# Nanobody design against a YdhG-like protein

A tryptophan in a loop, with several lysines and arginines nearby, marks the site examined here on a YdhG-like domain-containing protein from Alphaproteobacteria. The binder is a 124-residue nanobody. All structures and binding outcomes are computed predictions, not measurements.

Target sequence: MTLDGIPGPVRAVIDGYPPQAREGVLALRGLILEVAGRLPEVGPLDETLKWGQPAYLPRRPRTGSTLRVGLHKGAQFALFAHCQTSIISDYAQAFPAWDRLDGNRAVLFDTPGQVEPERLSHLVRHALTYHL

Starting nanobody: QVQLVESGGGLVQPGGSLRLSCAASGFNIDDVNVAWFRQAPGKEREGVSWLNADSDIPTYVDSVKDRFTISRHNANNTVYLQMNMLKPEDTAIYYCAANLDDDADDGDENIDYWGQGTQVTVSS

Numbering is sequential along each chain, with no antibody scheme applied. At the start, all three of the binder's CDR loops meet target W51. CDR2 also reaches target L71, K73, F80 and R105, while the acidic CDR3 reaches target K50, R59, S65 and H82. Each design is compared with its parent, the best design up to that point.

## 1. A53K

The first design changes A to K at position 53 in CDR2, where the alanine backbone hydrogen-bonds to target K73. Engineered into the parent, the change is predicted to tighten binding, and it is kept.

The backbone bond persists, although the lysine sits near the like charge of target R105. Binder D102 gains a salt bridge to that arginine, so the benefit may be indirect.

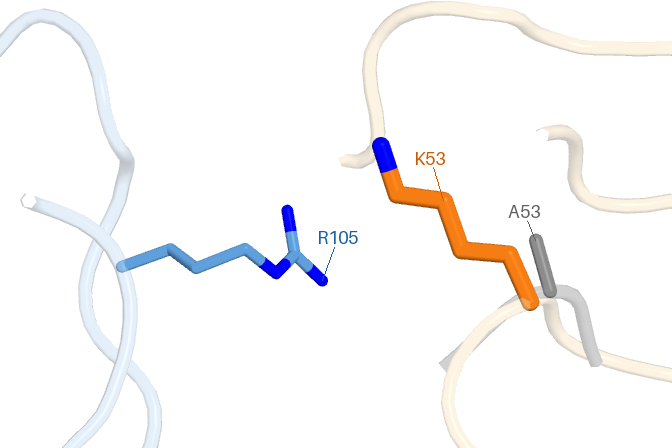
A53K beside target R105, with the old side chain in gray, the new one in orange and target residues in blue. Here and below, any dashes link polar atoms that lie close in one sampled model; the text counts only contacts that most of the models share.

## 2. D105L

In CDR3, D changes to L at position 105, where the aspartate hydrogen-bonds to target S65. Applied to the parent, this disfavors binding in the model and is dropped.

Leucine only grazes target K50 and H82. It probably gives up a polar contact without finding a hydrophobic one.

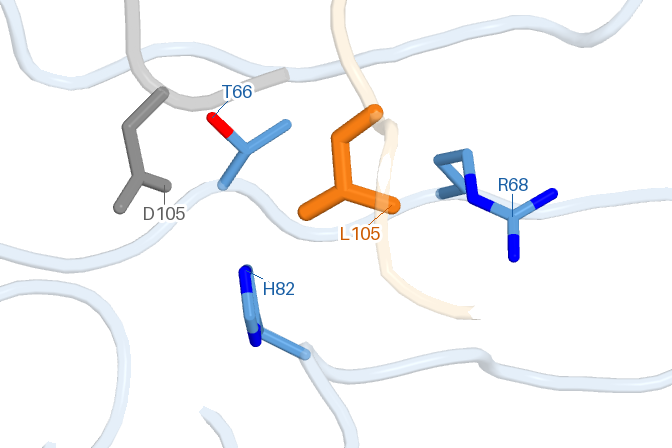
D105L with target T66, R68 and H82, the old binder overlaid on the new pose.

## 3. D54Q

Here D changes to Q at position 54 in CDR2. The aspartate forms salt bridges with target R68 and R105, rests against target F80, shares a backbone hydrogen bond with target K73 and lies near target D102. The variant is predicted to bind much less strongly and is discarded.

No reliable pose emerges. Glutamine may lose the charge pairing while offering little in return.

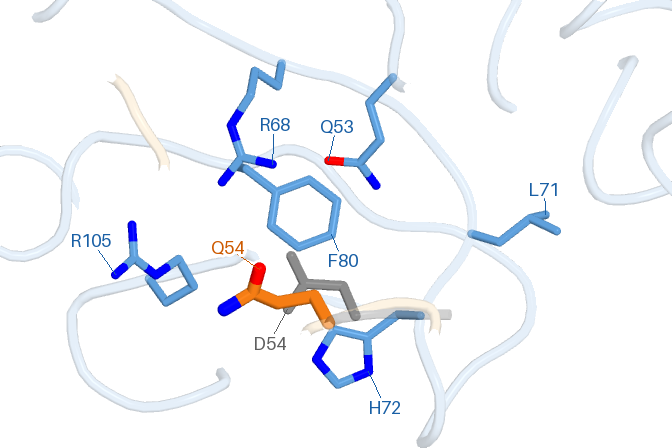
D54Q among target R68, H72, F80 and R105.

## 4. I111Y

This design changes I to Y at position 111 in CDR3, where isoleucine lies against target W51. For this variant, predicted binding deteriorates sharply, and the parent stands.

The complex cannot be modelled with confidence. A bulky ring may not fit beside the tryptophan.

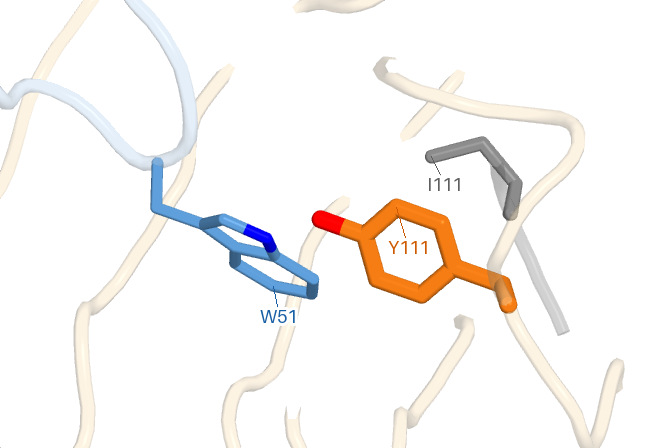
I111Y beside target W51.

## 5. D106P

In CDR3, D changes to P at position 106, where the aspartate brushes target R62. Introduced into the parent, the proline produces a predicted loss in binding and is not retained.

It reaches target W51, but binder D102 loses its salt bridge to target R105, and binder T59 leaves target G52. Proline may bend the loop at a cost to other contacts.

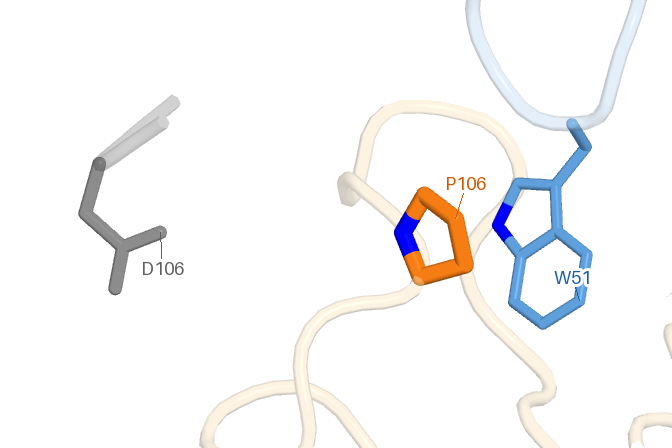
D106P near target W51, the old binder overlaid on the new pose.

## 6. D54Y and D102S

This design changes D to Y at position 54 in CDR2 and D to S at position 102 in CDR3. Both aspartates pair with target R68 and R105, and the first also meets target K73 and F80. Together, the changes tighten modelled binding, and both carry forward.

Tyrosine keeps the backbone bond to target K73, lies against target H72, F80 and R105, and hydrogen-bonds to R105. Serine makes no lasting contact, but binder D101 now pairs with target R68, and binder D56 with target K73. Aromatic packing plausibly replaces charge pairing, though neither change is tested alone.

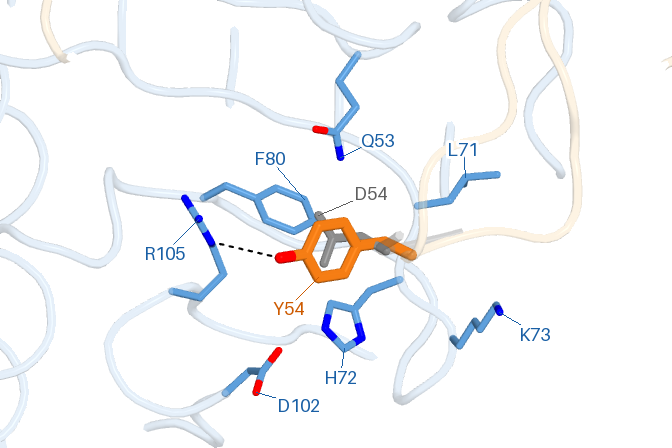
D54Y among target H72, K73, F80 and R105.

## 7. I57L and A104T

Next, I changes to L at position 57 in CDR2, and A to T at position 104 in CDR3. The isoleucine contacts target L71, while the alanine skims target H82. Applied to the parent, the pair is predicted to favor binding and is kept.

Leucine spans target Y17 and L71, whereas threonine still only skims target H82. Wider hydrophobic contact could explain the gain, but the two effects cannot be separated.

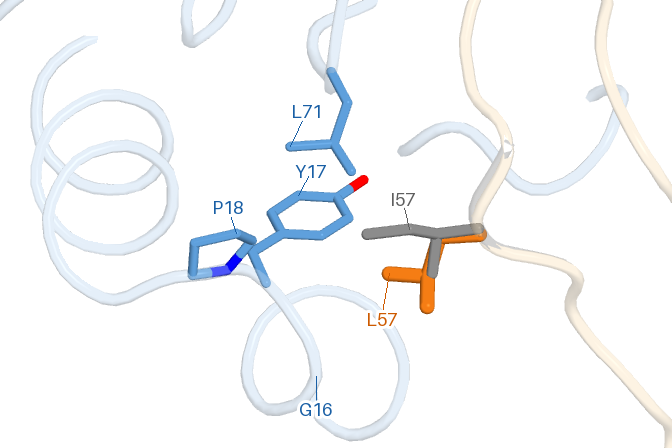
I57L near target Y17 and L71.

## 8. Y54H

In CDR2, Y changes to H at position 54, where tyrosine meets target H72 and F80 and the backbone of target K73. The variant is expected to bind far less strongly, so tyrosine stays.

Histidine retains the contacts with target K73 and F80 but loses target H72. The smaller, more polar ring probably fills this space less well.

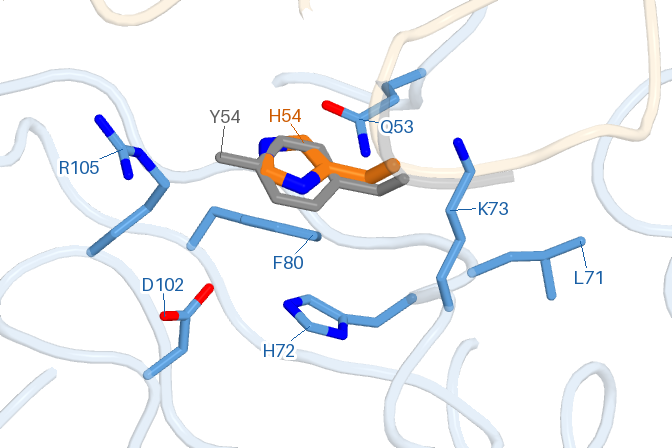
Y54H among target H72, K73, F80 and R105.

## 9. V34M and I111M

This design changes V to M at position 34 in CDR1 and I to M at position 111 in CDR3. The valine is at the fringe of target W51, and the isoleucine sits against it. For this variant, computed binding deteriorates greatly, and neither change is kept.

Each methionine contacts the tryptophan much as its predecessor does, while binder D103 leaves target H82. This design alone cannot assign the loss to either change.

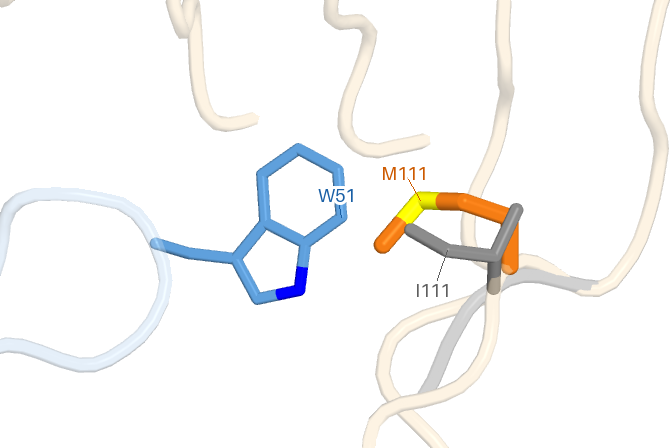
I111M beside target W51.

## 10. G107P

In CDR3, G changes to P at position 107, where glycine lightly touches target K50, L57 and T66. Introduced into the parent, the proline produces a predicted gain in binding and carries forward.

Its ring settles against target L57 and R59. Binder D105 trades a hydrogen bond with target H131 for bonding to target T66, and the backbone of binder D106 bonds to target K50. Proline probably adds packing while steadying a useful loop shape.

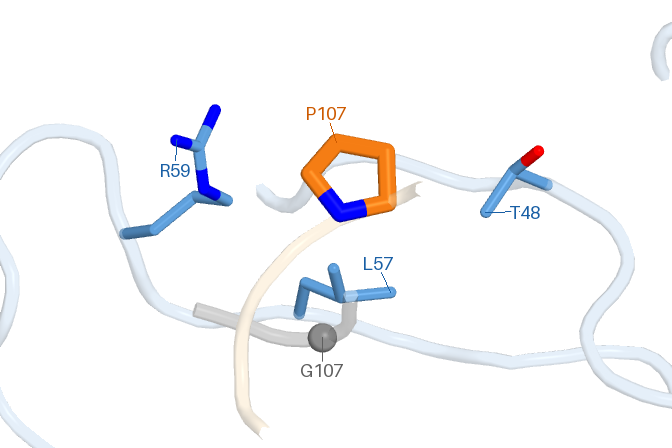
G107P with target T48, L57 and R59, the old binder overlaid on the new pose.

## 11. I111M

Here I changes to M at position 111 alone, replacing the isoleucine against target W51. Engineered into the parent, it greatly loosens predicted binding and is dropped.

Methionine still meets the tryptophan, but binder A35 no longer does, and binder D56 loses its salt bridge to target K73. Since tyrosine also fares poorly here, the compact, branched shape of isoleucine seems to matter.

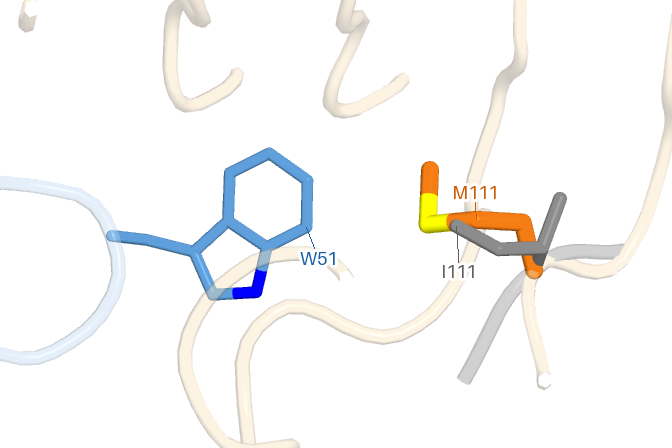
I111M beside target W51, the old binder overlaid on the new pose.

## 12. V34M and D103R

This design changes V to M at position 34 and D to R at position 103 in CDR3. The valine grazes target W51, while the aspartate pairs with target R68 and R105 and contacts target H82. Applied to the parent, the pair strongly disfavors modelled binding and is discarded.

Methionine remains peripheral, and arginine finds no stable partner. Reversing the charge opposite the target's arginines is a plausible cause, though the changes are made together.

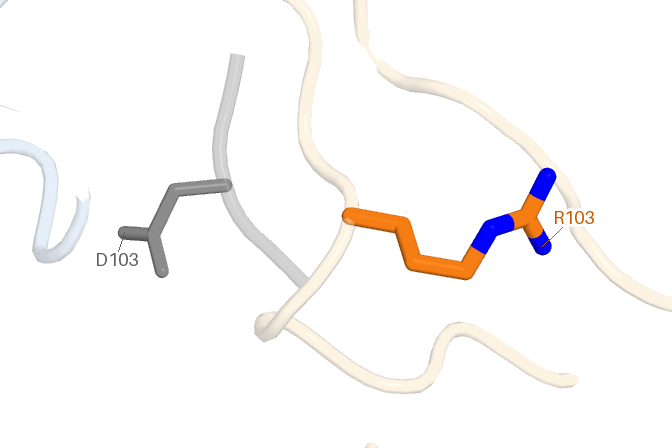
D103R with the old binder overlaid on the new pose and no target residue near enough to draw.

## 13. V34M

Now V changes to M at position 34 alone, at the edge of target W51. The variant is predicted to bind about as strongly as the parent, which stays in place.

Methionine makes the same marginal contact. This suggests that the losses in designs 9 and 12 come mainly from the accompanying changes.

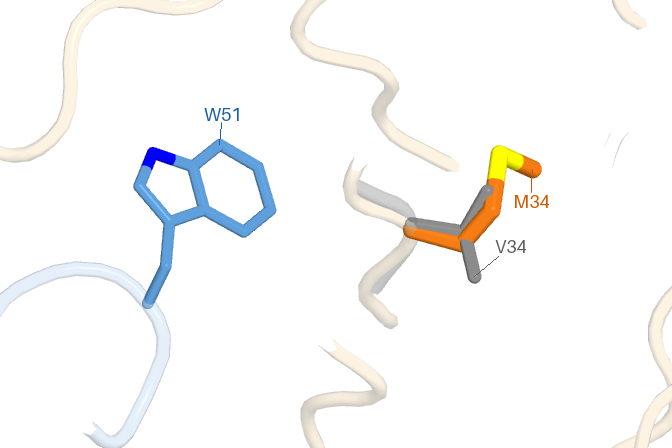
V34M near target W51.

## 14. V34M and N99A

This design changes V to M at position 34 and N to A at position 99 in CDR3. The valine brushes target W51, and the asparagine rests against it. For this variant, predicted binding deteriorates markedly, and both changes are dropped.

Methionine stays marginal and alanine still meets the tryptophan, but binder D101, D106 and P107 lose contacts with target R105, R62 and L57, respectively. Design 13 points to the alanine as the likelier cause.

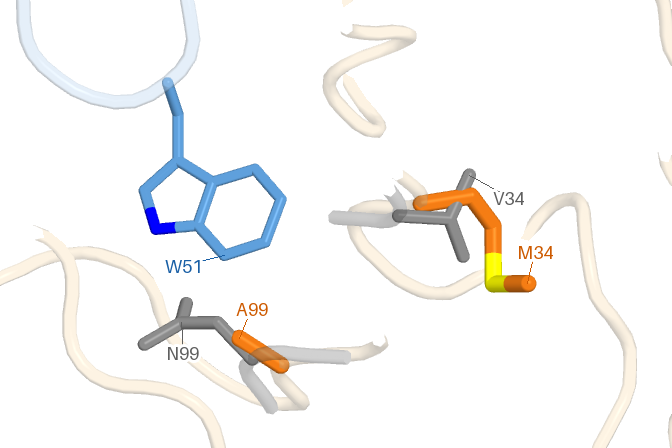
N99A and V34M near target W51.

## 15. N99A

Here N changes to A at position 99 alone, removing the amide beside target W51. Introduced into the parent, it produces a large predicted loss in binding and is not kept.

The tryptophan contact survives, yet the same CDR3 contacts disappear as in design 14. Asparagine may therefore help hold the loop in shape.

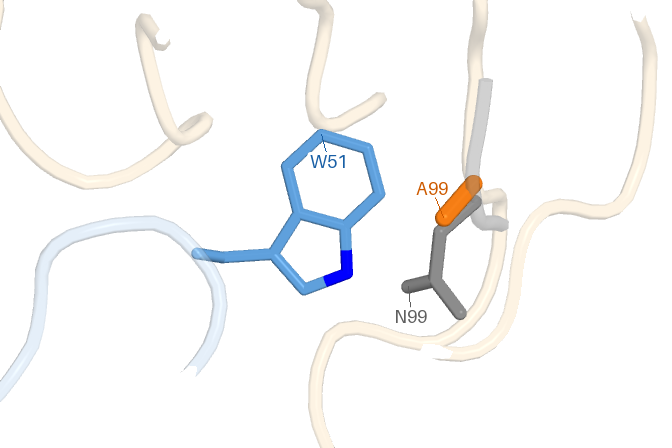
N99A beside target W51.

## 16. V34M and I111M

The changes of V to M at position 34 and I to M at position 111 recur, now with proline at binder position 107. The valine borders target W51, and the isoleucine lies against it. Engineered into this parent, the pair loosens computed binding substantially and is discarded.

Binder M111 still meets the tryptophan, M34 has no steady contact, and binder T104 loses its backbone bond to target K50. Designs 11 and 13 implicate position 111.

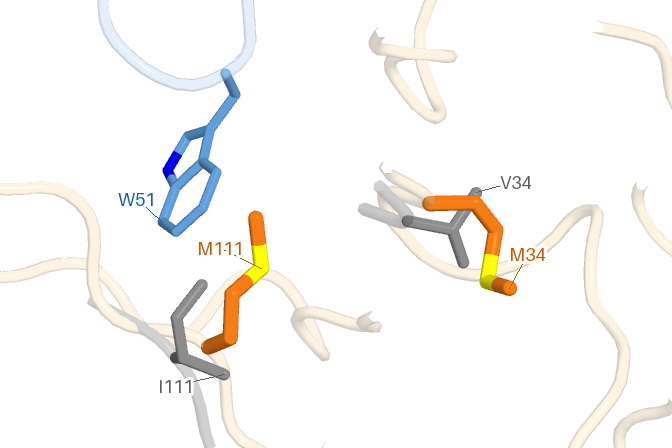
I111M and V34M near target W51.

## What the predictions favor

The best overall is design 10, which carries A53K, D54Y, I57L, D102S, A104T and G107P. Its interface is modelled with confidence, and it is predicted to bind far better than the starting nanobody.

Final nanobody: QVQLVESGGGLVQPGGSLRLSCAASGFNIDDVNVAWFRQAPGKEREGVSWLNKYSDLPTYVDSVKDRFTISRHNANNTVYLQMNMLKPEDTAIYYCAANLDSDTDDPDENIDYWGQGTQVTVSS

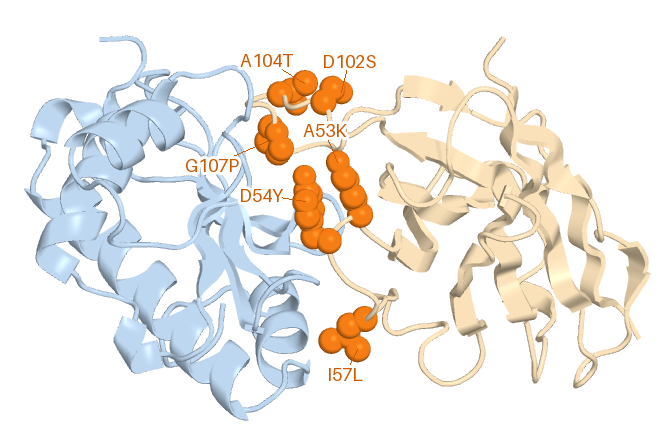
The final complex, with the target in pale blue, the binder in pale orange and side chains that differ from the start as orange spheres.

The predictions favor a close fit around target W51, formed by binder N33, A35, W50, N99, E109 and I111. Position 111 prefers branched isoleucine to methionine or tyrosine, and position 99 prefers asparagine to alanine. Position 34 accepts valine or methionine.

In CDR2, they favor a large aromatic ring at position 54 against target H72, F80 and R105, with glutamine and histidine best avoided. Lysine improves on alanine at position 53, for unclear reasons. The hydrophobic leucine at position 57 covers target Y17 and L71, although its gain is shared with the threonine at position 104.

In CDR3, they favor aspartates at positions 101, 103 and 106 facing target R105, R68 and R62, another at 105 for hydrogen bonding, and proline at 107 against target L57 and R59. The changes to avoid in this loop are a positive charge at 103, leucine at 105 and proline at 106.